Client: The target is a DUF1364 domain-containing protein: MAKIVCKKARNSARGEDCTFNILEVCNFNSETTVLCHLPDGAKGMGMKSCDLTSAAYGCSSCHDVVDGRVYDDKYQEHSEWYMRRAQTRTLRRMIVIGVVKFG

The starting binder is this nanobody: DVQLVESGGGLVQPGGSLRLSCAASGFTFSTYNFGWFRQAPGKEREFIGSITGSGGRTFYAVSEKGRFTISRDNSKNTLYLQMNSLRPEDTAVYYCAAKDPESDEFTQYWGQGTLVTVSS

Predicted structure:
């Protein structure tokens, strides 16, 4: 399965904890959480549409930084770590709450 | 051992003010984000506001904007919640919480809570 797009997954985000937790950025307010699109790293793959495997729960403040609307030096210095952690934690959470199932 | 201990709760009349404290130990205070939450009887815990590790940014629930102020004193490892213009619906157990945004352990730490009662 090359790409997974799910409306249920997008709608699941409100109320979930932010998975980025960017230092000095995260607002700790799960009511603002959305399913954030992750960039494809250094590959420059803006042609690829966002899918579930390239997404993460992020609070409004972290989302602004990840999308590049707000600059944050801690995020820029450690962006791969923040994105990898967020992606992994989001998938695990989606499995726990039943948004994603295997089998 | 991460420990959070809230204090300063008590009985206060409507329109009054109260300052809550949260003493933190067992970690590097300046790197953690802190939040204040409350839980009224029969309701789910709700977000009040939060403050970043440096204290440079604060965030508040829309409903609490203007009445409550969060601050921190890194030299005393203490988080504060100043509550003004208190109303009976502010009656709840108030909790502080801490989250290490850089840990691979995605763990939130919670205090035991302090009771605030707003009543004539």
């Amino acid at each position: 399965m090359a790409k997974i797009v799910c409306k249920k997954a997008r709608n699941s985000a409100r109320g979930e904890d932010c998975t980025f937790n960017i230092l000095e950025v995260c607002n700790f307010n799960s009511e603002t959480t959305v399913l954030c699109h992750l960039p494809d790293g250094a590959k420059g793959m803006g042609m690829k549409s966002c899918d579930l495997t390239s997404a993460a729960y992020g609070c409004s403040s972290c989302h602004d930084v990840v999308d590049g609307r707000v600059y944050d030096d801690k995020y820029q210095e450690h962006s791969e770590w923040y994105m990898r952690r967020a992606q992994t934690r989001t998938l695990r959470r989606m499995i726990v709450i039943g948004v994603v199932k295997f089998g | 051992d991460v420990q959070l201990v809230e204090s300063g709760g008590g009985l206060v009349q409507p329109g009054g003010s109260l300052r809550l404290s949260c003493a933190a130990s067992g970690f590097t205070f300046s790197t953690y984000n802190f939040g204040w939450f409350r839980q009224a009887p029969g309701k789910e815990r709700e977000f009040i506001g939060s403050i970043t590790g440096s204290g440079g940014r604060t965030f508040y629930a829309v409903s609490e904007k203007g009445r409550f102020t969060i601050s921190r004193d890194n030299s005393k490892n203490t988080l504060y919640l100043q509550m003004n213009s208190l109303r009976p619906e502010d009656t709840a157990v108030y909790y502080c919480a801490a989250k290490d945004p850089e840990s691979d352990e995605f763990t939130q730490y919670w205090g035991q809570g302090t009771l605030v009662t707003v009543s004539s």

Consultant: Every structure and binding outcome here is a computed prediction, and none is measured.

Client: Consider p.Phe34Arg with p.Ser50Arg. Binder Phe34 in CDR1 grazes target Phe28, while Ser50 in CDR2 rests against that ring and hydrogen-bonds to the target's Asn27 backbone. Does the pair raise, lower, or preserve binding?

Consultant: It sharply lowers predicted binding, leaving no reliable pose. Two long, charged side chains probably fit poorly around an aromatic ring, though either could be responsible.

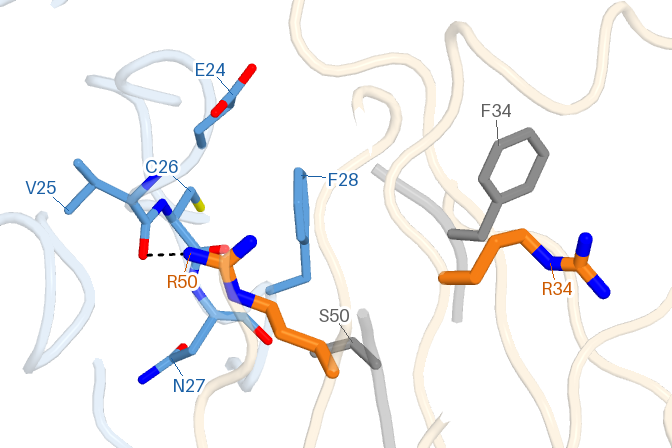
Mutations p.Ser50Arg and p.Phe34Arg, with old side chains gray, new ones orange, and target residues, including Asn27 and Phe28, blue. Dashes in these pictures mark polar contacts in a single prediction; the text goes by what most predictions agree on, which may be fewer bonds.

Client: Binder Asn33 in CDR1 lies against target Phe28, and Phe59 in CDR2 against target Asn27 and Ser61. Do p.Asn33Asp and p.Phe59Val make it bind better?

Consultant: No, it is predicted to bind far worse, and its placement is uncertain. A charge beside the target's ring could be costly, as could shrinking the binder's aromatic surface.

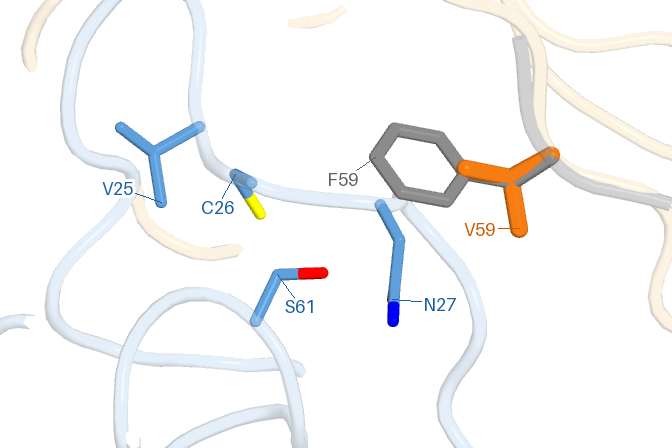
Mutation p.Phe59Val, overlaid on the earlier pose near target Asn27 and Ser61.

Client: Does p.Ser50Val alone strengthen binding? It replaces the serine touching target Asn27 and Phe28.

Consultant: No, modelled binding gets much weaker, with no dependable arrangement. Valine lacks the hydroxyl for the backbone hydrogen bond and adds a branch, so this spot seems to need something small and polar.

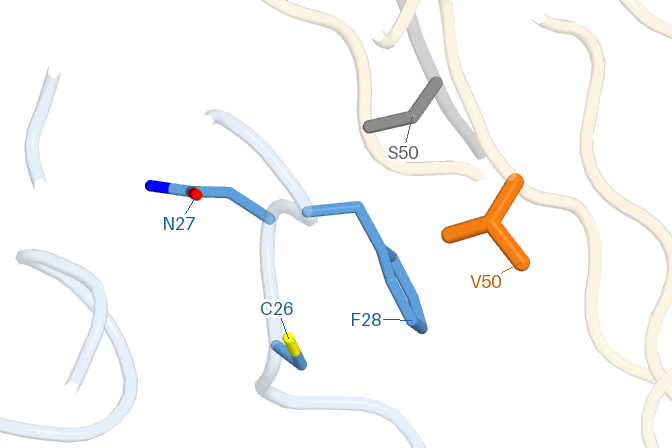
Mutation p.Ser50Val beside target Cys26, Asn27 and Phe28.

Client: In CDR2, binder Ser54 hydrogen-bonds to target Glu24 through both backbone and side chain, and Arg57 brushes target Glu24 and Val25. Should I expect p.Ser54Gly with p.Arg57Trp to boost binding?

Consultant: No, expect a steep decline. The mutant has no trustworthy pose. Losing a hydroxyl and a positive charge plausibly leaves the target's glutamate poorly partnered, but the two effects cannot be separated here.

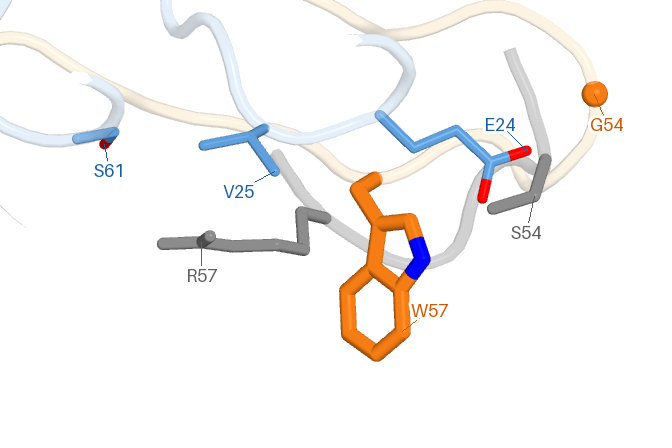
Mutations p.Arg57Trp and p.Ser54Gly near target Glu24, Val25 and Ser61.

Client: Would p.Phe59Arg with p.Lys99Leu make the binder better? Phe59 covers target Asn27 and Ser61, while Lys99 in CDR3 hydrogen-bonds to target Asn21 and leans on target Phe28.

Consultant: Probably not; it looks far worse, and the prediction cannot place it reliably. Leucine cannot supply lysine's hydrogen bond, and arginine may replace the flat ring poorly.

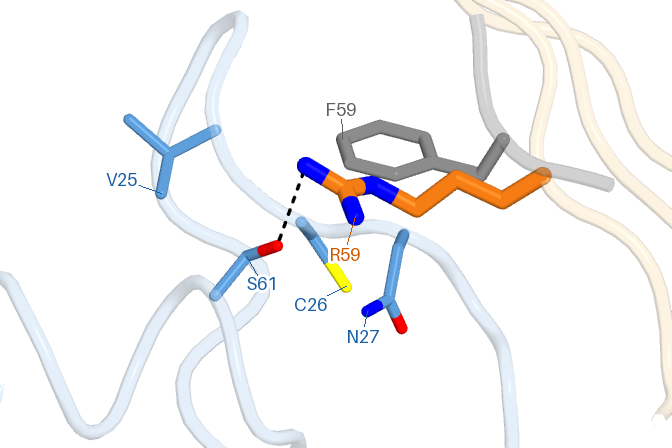
Mutation p.Phe59Arg beside target Asn27 and Ser61.

Client: Consider p.Gly35Tyr with p.Lys99Asn. Binder Gly35 in CDR1 just reaches target Phe28, and Lys99 meets target Asn21 and Phe28. Does binding rise, fall, or hold?

Consultant: Predicted binding falls heavily, and no clear pose emerges. Tyrosine may fill the space the target's ring needs, or asparagine may be too short to stand in for lysine.

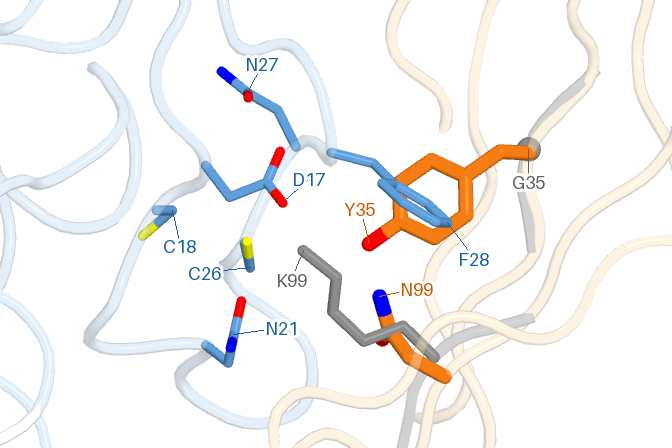
Mutations p.Lys99Asn and p.Gly35Tyr, overlaid on the earlier pose near target Asn21 and Phe28.

Client: Binder Thr31 in CDR1 skims target Leu23. Does p.Thr31Tyr improve binding when paired with p.Lys99Gln, at the lysine contacting target Asn21 and Phe28?

Consultant: No, computed binding is much worse. Without a credible pose, contacts cannot explain why. The tyrosine's bulk or the lost charge might matter, so this says little about glutamine alone.

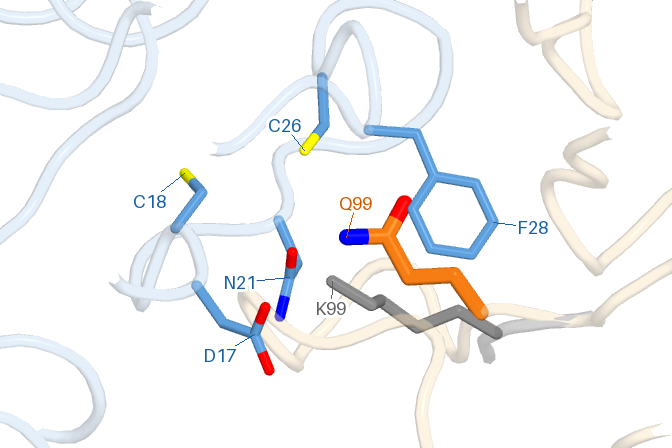
Mutation p.Lys99Gln, overlaid on the earlier pose near target Asp17, Asn21 and Phe28.

Client: Do p.Phe59Gln and p.Lys99Thr strengthen binding? They again replace the ring on target Asn27 and Ser61 and the lysine on target Asn21 and Phe28.

Consultant: No, predicted binding gets far weaker, and the geometry is unresolved. Lost aromatic packing and threonine's short reach are both plausible causes.

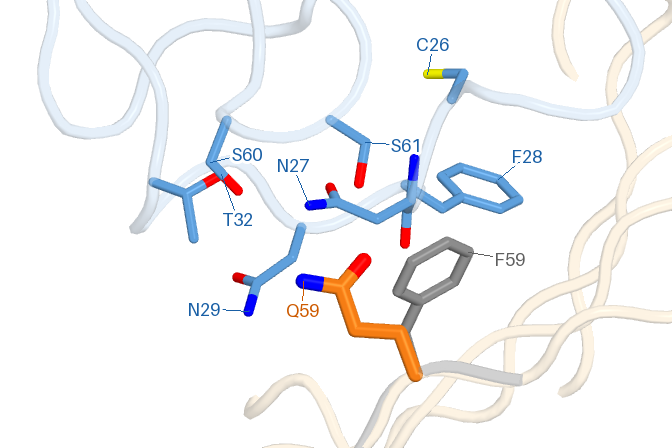
Mutation p.Phe59Gln, overlaid on the earlier pose near target Asn27, Asn29 and Ser61.

Client: Binder Gln108 in CDR3 sits against target Phe28. Should I expect a boost from p.Gln108Ser?

Consultant: No, expect essentially no change. Serine only grazes target Asp17 and Phe28, while binder Lys99 gains a hydrogen bond to the target's Cys18 backbone, perhaps offsetting the lost packing. The starting design remains the template.

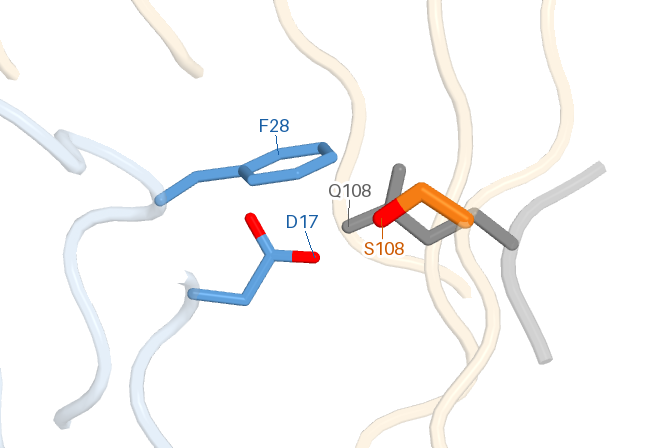
Mutation p.Gln108Ser beside target Asp17 and Phe28.

Client: Would p.Gly35Tyr with p.Ser54Arg make the binder better? Gly35 lightly touches target Phe28, and Ser54 hydrogen-bonds to target Glu24.

Consultant: Probably not; the prediction looks far worse, with no settled pose. Arginine could attract glutamate yet miss serine's close geometry. Both mutants carrying Tyr35 fare badly, which suggests crowding, although neither isolates it.

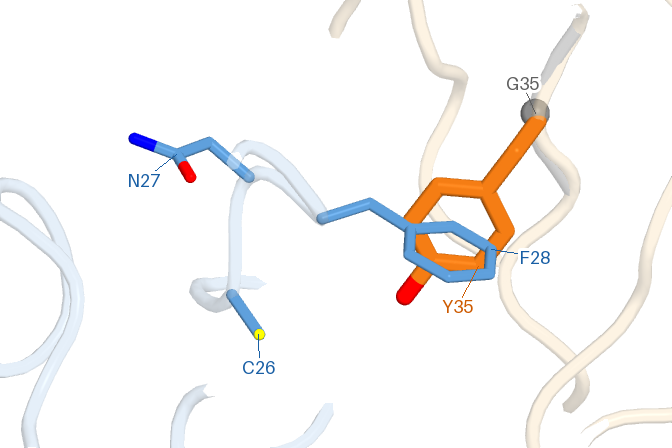
Mutation p.Gly35Tyr, overlaid on the earlier pose near target Cys26, Asn27 and Phe28.

Client: Consider p.Lys99Arg with p.Gln108Ser. Both original residues contact target Phe28, and the lysine also bonds to target Asn21. Does the pair raise, lower, or preserve binding?

Consultant: It greatly raises predicted binding, and this mutant becomes the template. Binder Arg99 forms a salt bridge with target Asp17 and lies against target Asn21 and Phe28, while Ser108 hydrogen-bonds to the same aspartate. Elsewhere, the binder's Phe47 backbone gains a hydrogen bond to target Glu31, and binder Arg57 gains one to the target's Glu24 backbone. Since p.Gln108Ser alone changes little, arginine probably drives the gain, at least alongside serine, by presenting its broad, charged tip to the aspartate.

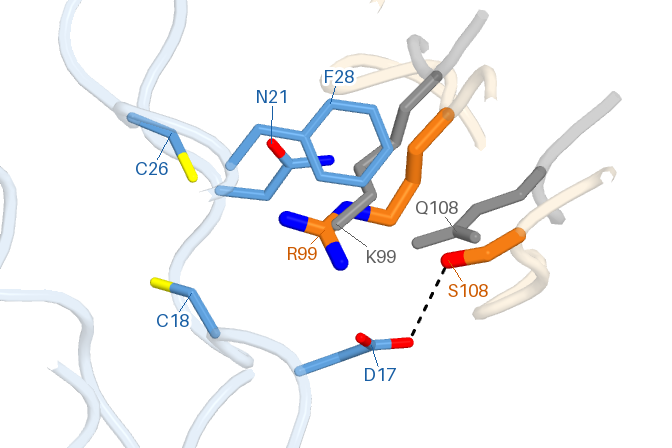
Mutations p.Lys99Arg and p.Gln108Ser near target Asp17, Asn21 and Phe28.

Client: In CDR3, binder Pro101 touches target Asn21 and Leu23, and its backbone bonds to target Arg85. Binder Phe106 spans target Asp17, Cys18, Thr19 and Arg89. Do p.Pro101Gly and p.Phe106Trp make it bind better?

Consultant: No, it is predicted to bind far worse than the template, with no convincing placement. Glycine may make the loop too flexible, and tryptophan may be too large for the phenylalanine's site.

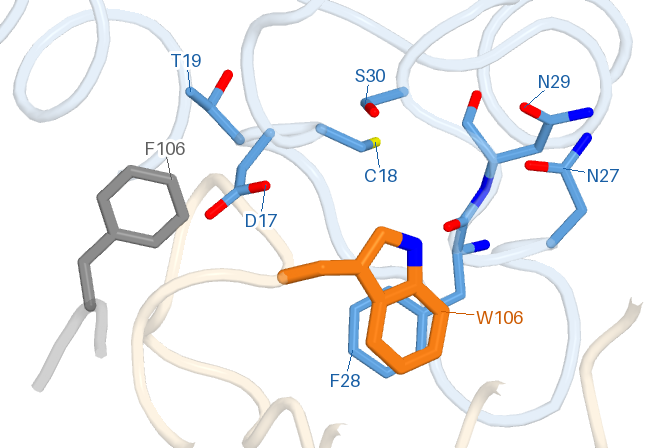
Mutation p.Phe106Trp, overlaid on the earlier pose near target Asp17, Cys18 and Thr19.

Client: Binder Arg57 now hydrogen-bonds to the target's Glu24 backbone. Does p.Arg57Phe strengthen binding?

Consultant: No, modelled binding gets much weaker, and the pose becomes unreliable. Phenylalanine offers neither a hydrogen-bond donor nor a positive charge near the glutamate, which likely explains the loss and may also apply to the earlier tryptophan.

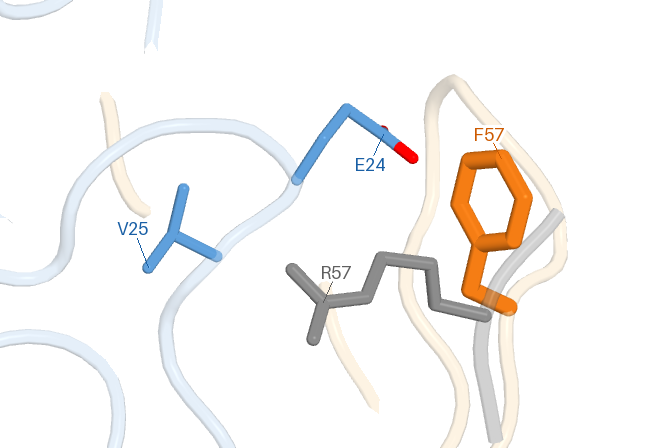
Mutation p.Arg57Phe, overlaid on the earlier pose near target Glu24 and Val25.

Client: Should I expect p.Arg99Gln with p.Ser108Thr to boost binding? Binder Arg99 makes the salt bridge to target Asp17 and touches target Asn21 and Phe28, while Ser108 bonds to that aspartate.

Consultant: Yes, a boost is predicted, and both mutations enter the template. Gln99 hydrogen-bonds to target Asp17 and Asn21 and still meets target Phe28. Thr108 keeps the aspartate bond and adds packing against the ring. Neutral hydrogen bonds plus an extra methyl group apparently outweigh the salt bridge. The earlier glutamine mutant carries Tyr31 and Gln108, so context seems to matter.

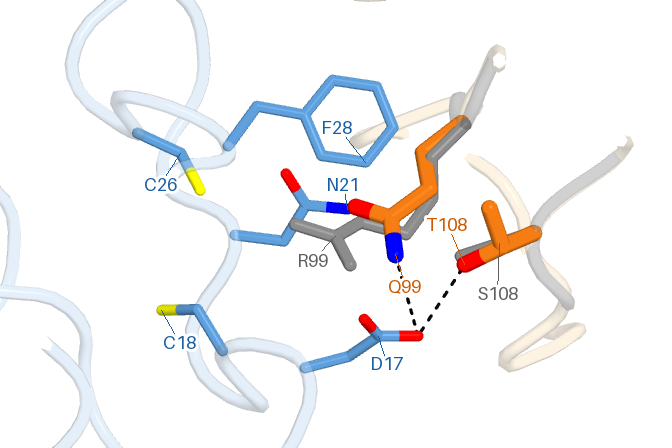
Mutations p.Arg99Gln and p.Ser108Thr near target Asp17, Asn21 and Phe28.

Client: Binder Phe34 has only a glancing contact with target Phe28, while Ser50 engages that ring and the target's Asn27 backbone. In the model, do p.Phe34Ile and p.Ser50Phe tighten or loosen the complex?

Consultant: They loosen the modelled complex severely, leaving no well-defined pose. As with arginine and valine, position 50 loses its hydroxyl and gains bulk, a likely cause, though isoleucine may contribute.

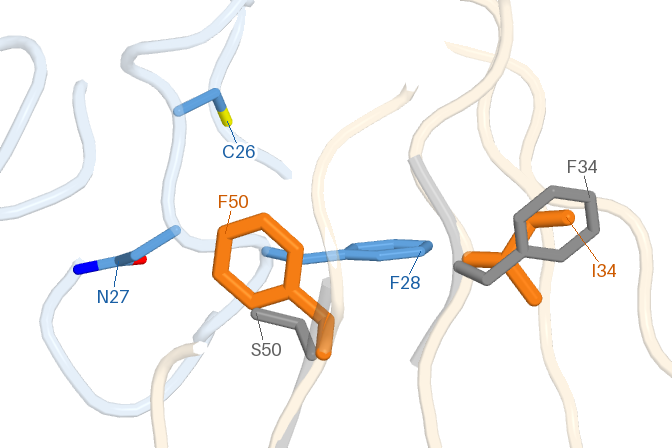
Mutations p.Ser50Phe and p.Phe34Ile, overlaid on the earlier pose near target Asn27 and Phe28.

Client: Would p.Thr108Ser make the binder better? The threonine bonds to target Asp17 and presses against target Phe28.

Consultant: Probably not; it looks far worse in the prediction. Serine keeps the hydrogen bond but loses the ring contact. Binder Gly53 also loses its backbone bond to target Glu24, and Pro101 its packing against target Asn21. Threonine's methyl group therefore seems important alongside Gln99, whereas serine appears adequate alongside the longer lysine or arginine.

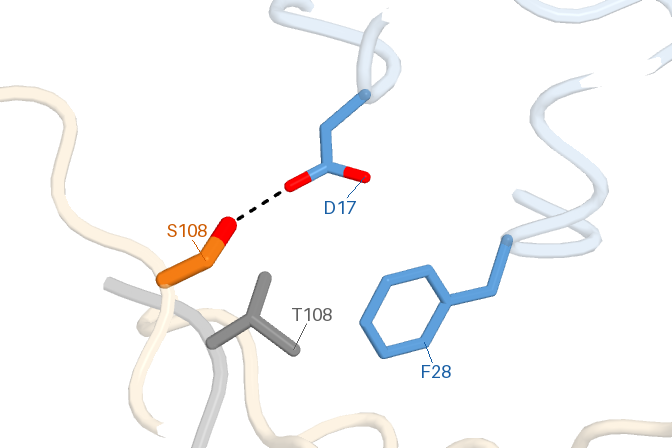
Mutation p.Thr108Ser beside target Asp17 and Phe28.

Client: Binder Asp100 in CDR3 scarcely contacts target Asn21. Does p.Asp100Asn tighten or loosen the modelled complex?

Consultant: It tightens the modelled complex and joins the template. Asn100 still only brushes target Asn21, and a backbone hydrogen bond to target Glu24 shifts from binder Gly53 to Gly55. These contacts do not explain the gain. Removing a negative charge might help against a site containing acidic residues.

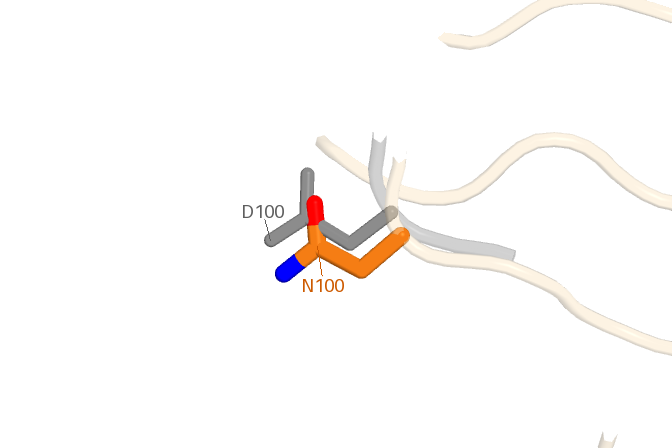
Mutation p.Asp100Asn, with no target residue close enough to be drawn.

Client: Which design comes out best overall?

Consultant: The one carrying p.Lys99Gln, p.Asp100Asn and p.Gln108Thr relative to the start. It is predicted to bind far better than the starting design, with a confidently modelled interface.

Its sequence is: DVQLVESGGGLVQPGGSLRLSCAASGFTFSTYNFGWFRQAPGKEREFIGSITGSGGRTFYAVSEKGRFTISRDNSKNTLYLQMNSLRPEDTAVYYCAAQNPESDEFTTYWGQGTLVTVSS

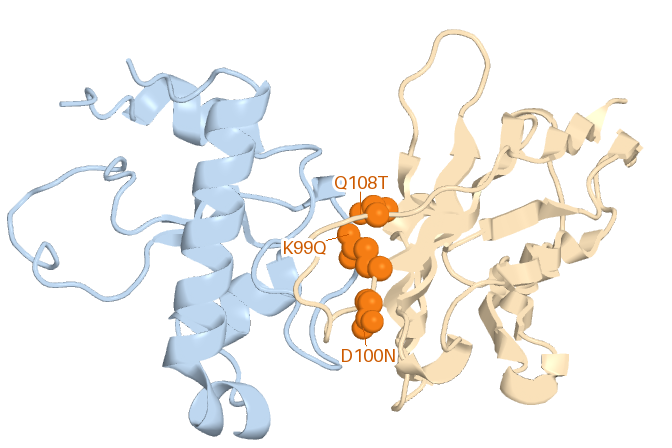
The whole final complex, with the target pale blue, the binder pale orange, and side chains that differ from the start as orange spheres.

Client: What does this target want from a binder?

Consultant: The predictions favor a snug pocket around target Phe28, lined by binder framework residues Phe37 and Phe47 together with Ser50, Ala97, Gln99 and Thr108. Binder positions 99 and 108 are best chosen together, with side chains that can both touch that ring and offer hydrogen bonds near target Asp17. Arginine with serine does well, and glutamine with threonine does better, although in the final model only the threonine keeps its hydrogen bond.

They also favor hydrogen-bond donors around target Glu24, supplied by binder Thr52, Ser54, Arg57 and the Gly55 backbone, and neutral asparagine over aspartate at binder position 100. The best model retains binder Phe59 on target Asn27, Pro101 on target Leu23, and Phe106 across target Asp17 to Thr19, and has a salt bridge from binder Glu44 to target Arg14.

The clearest things to avoid are replacing the binder's small, polar Ser50, making Arg57 aromatic, and trimming Thr108 to serine alongside Gln99. Bulk at binder Gly35 and substitutions at Ser54, Phe59, Pro101 or Phe106 also look unfavorable, but that evidence comes only from paired mutations.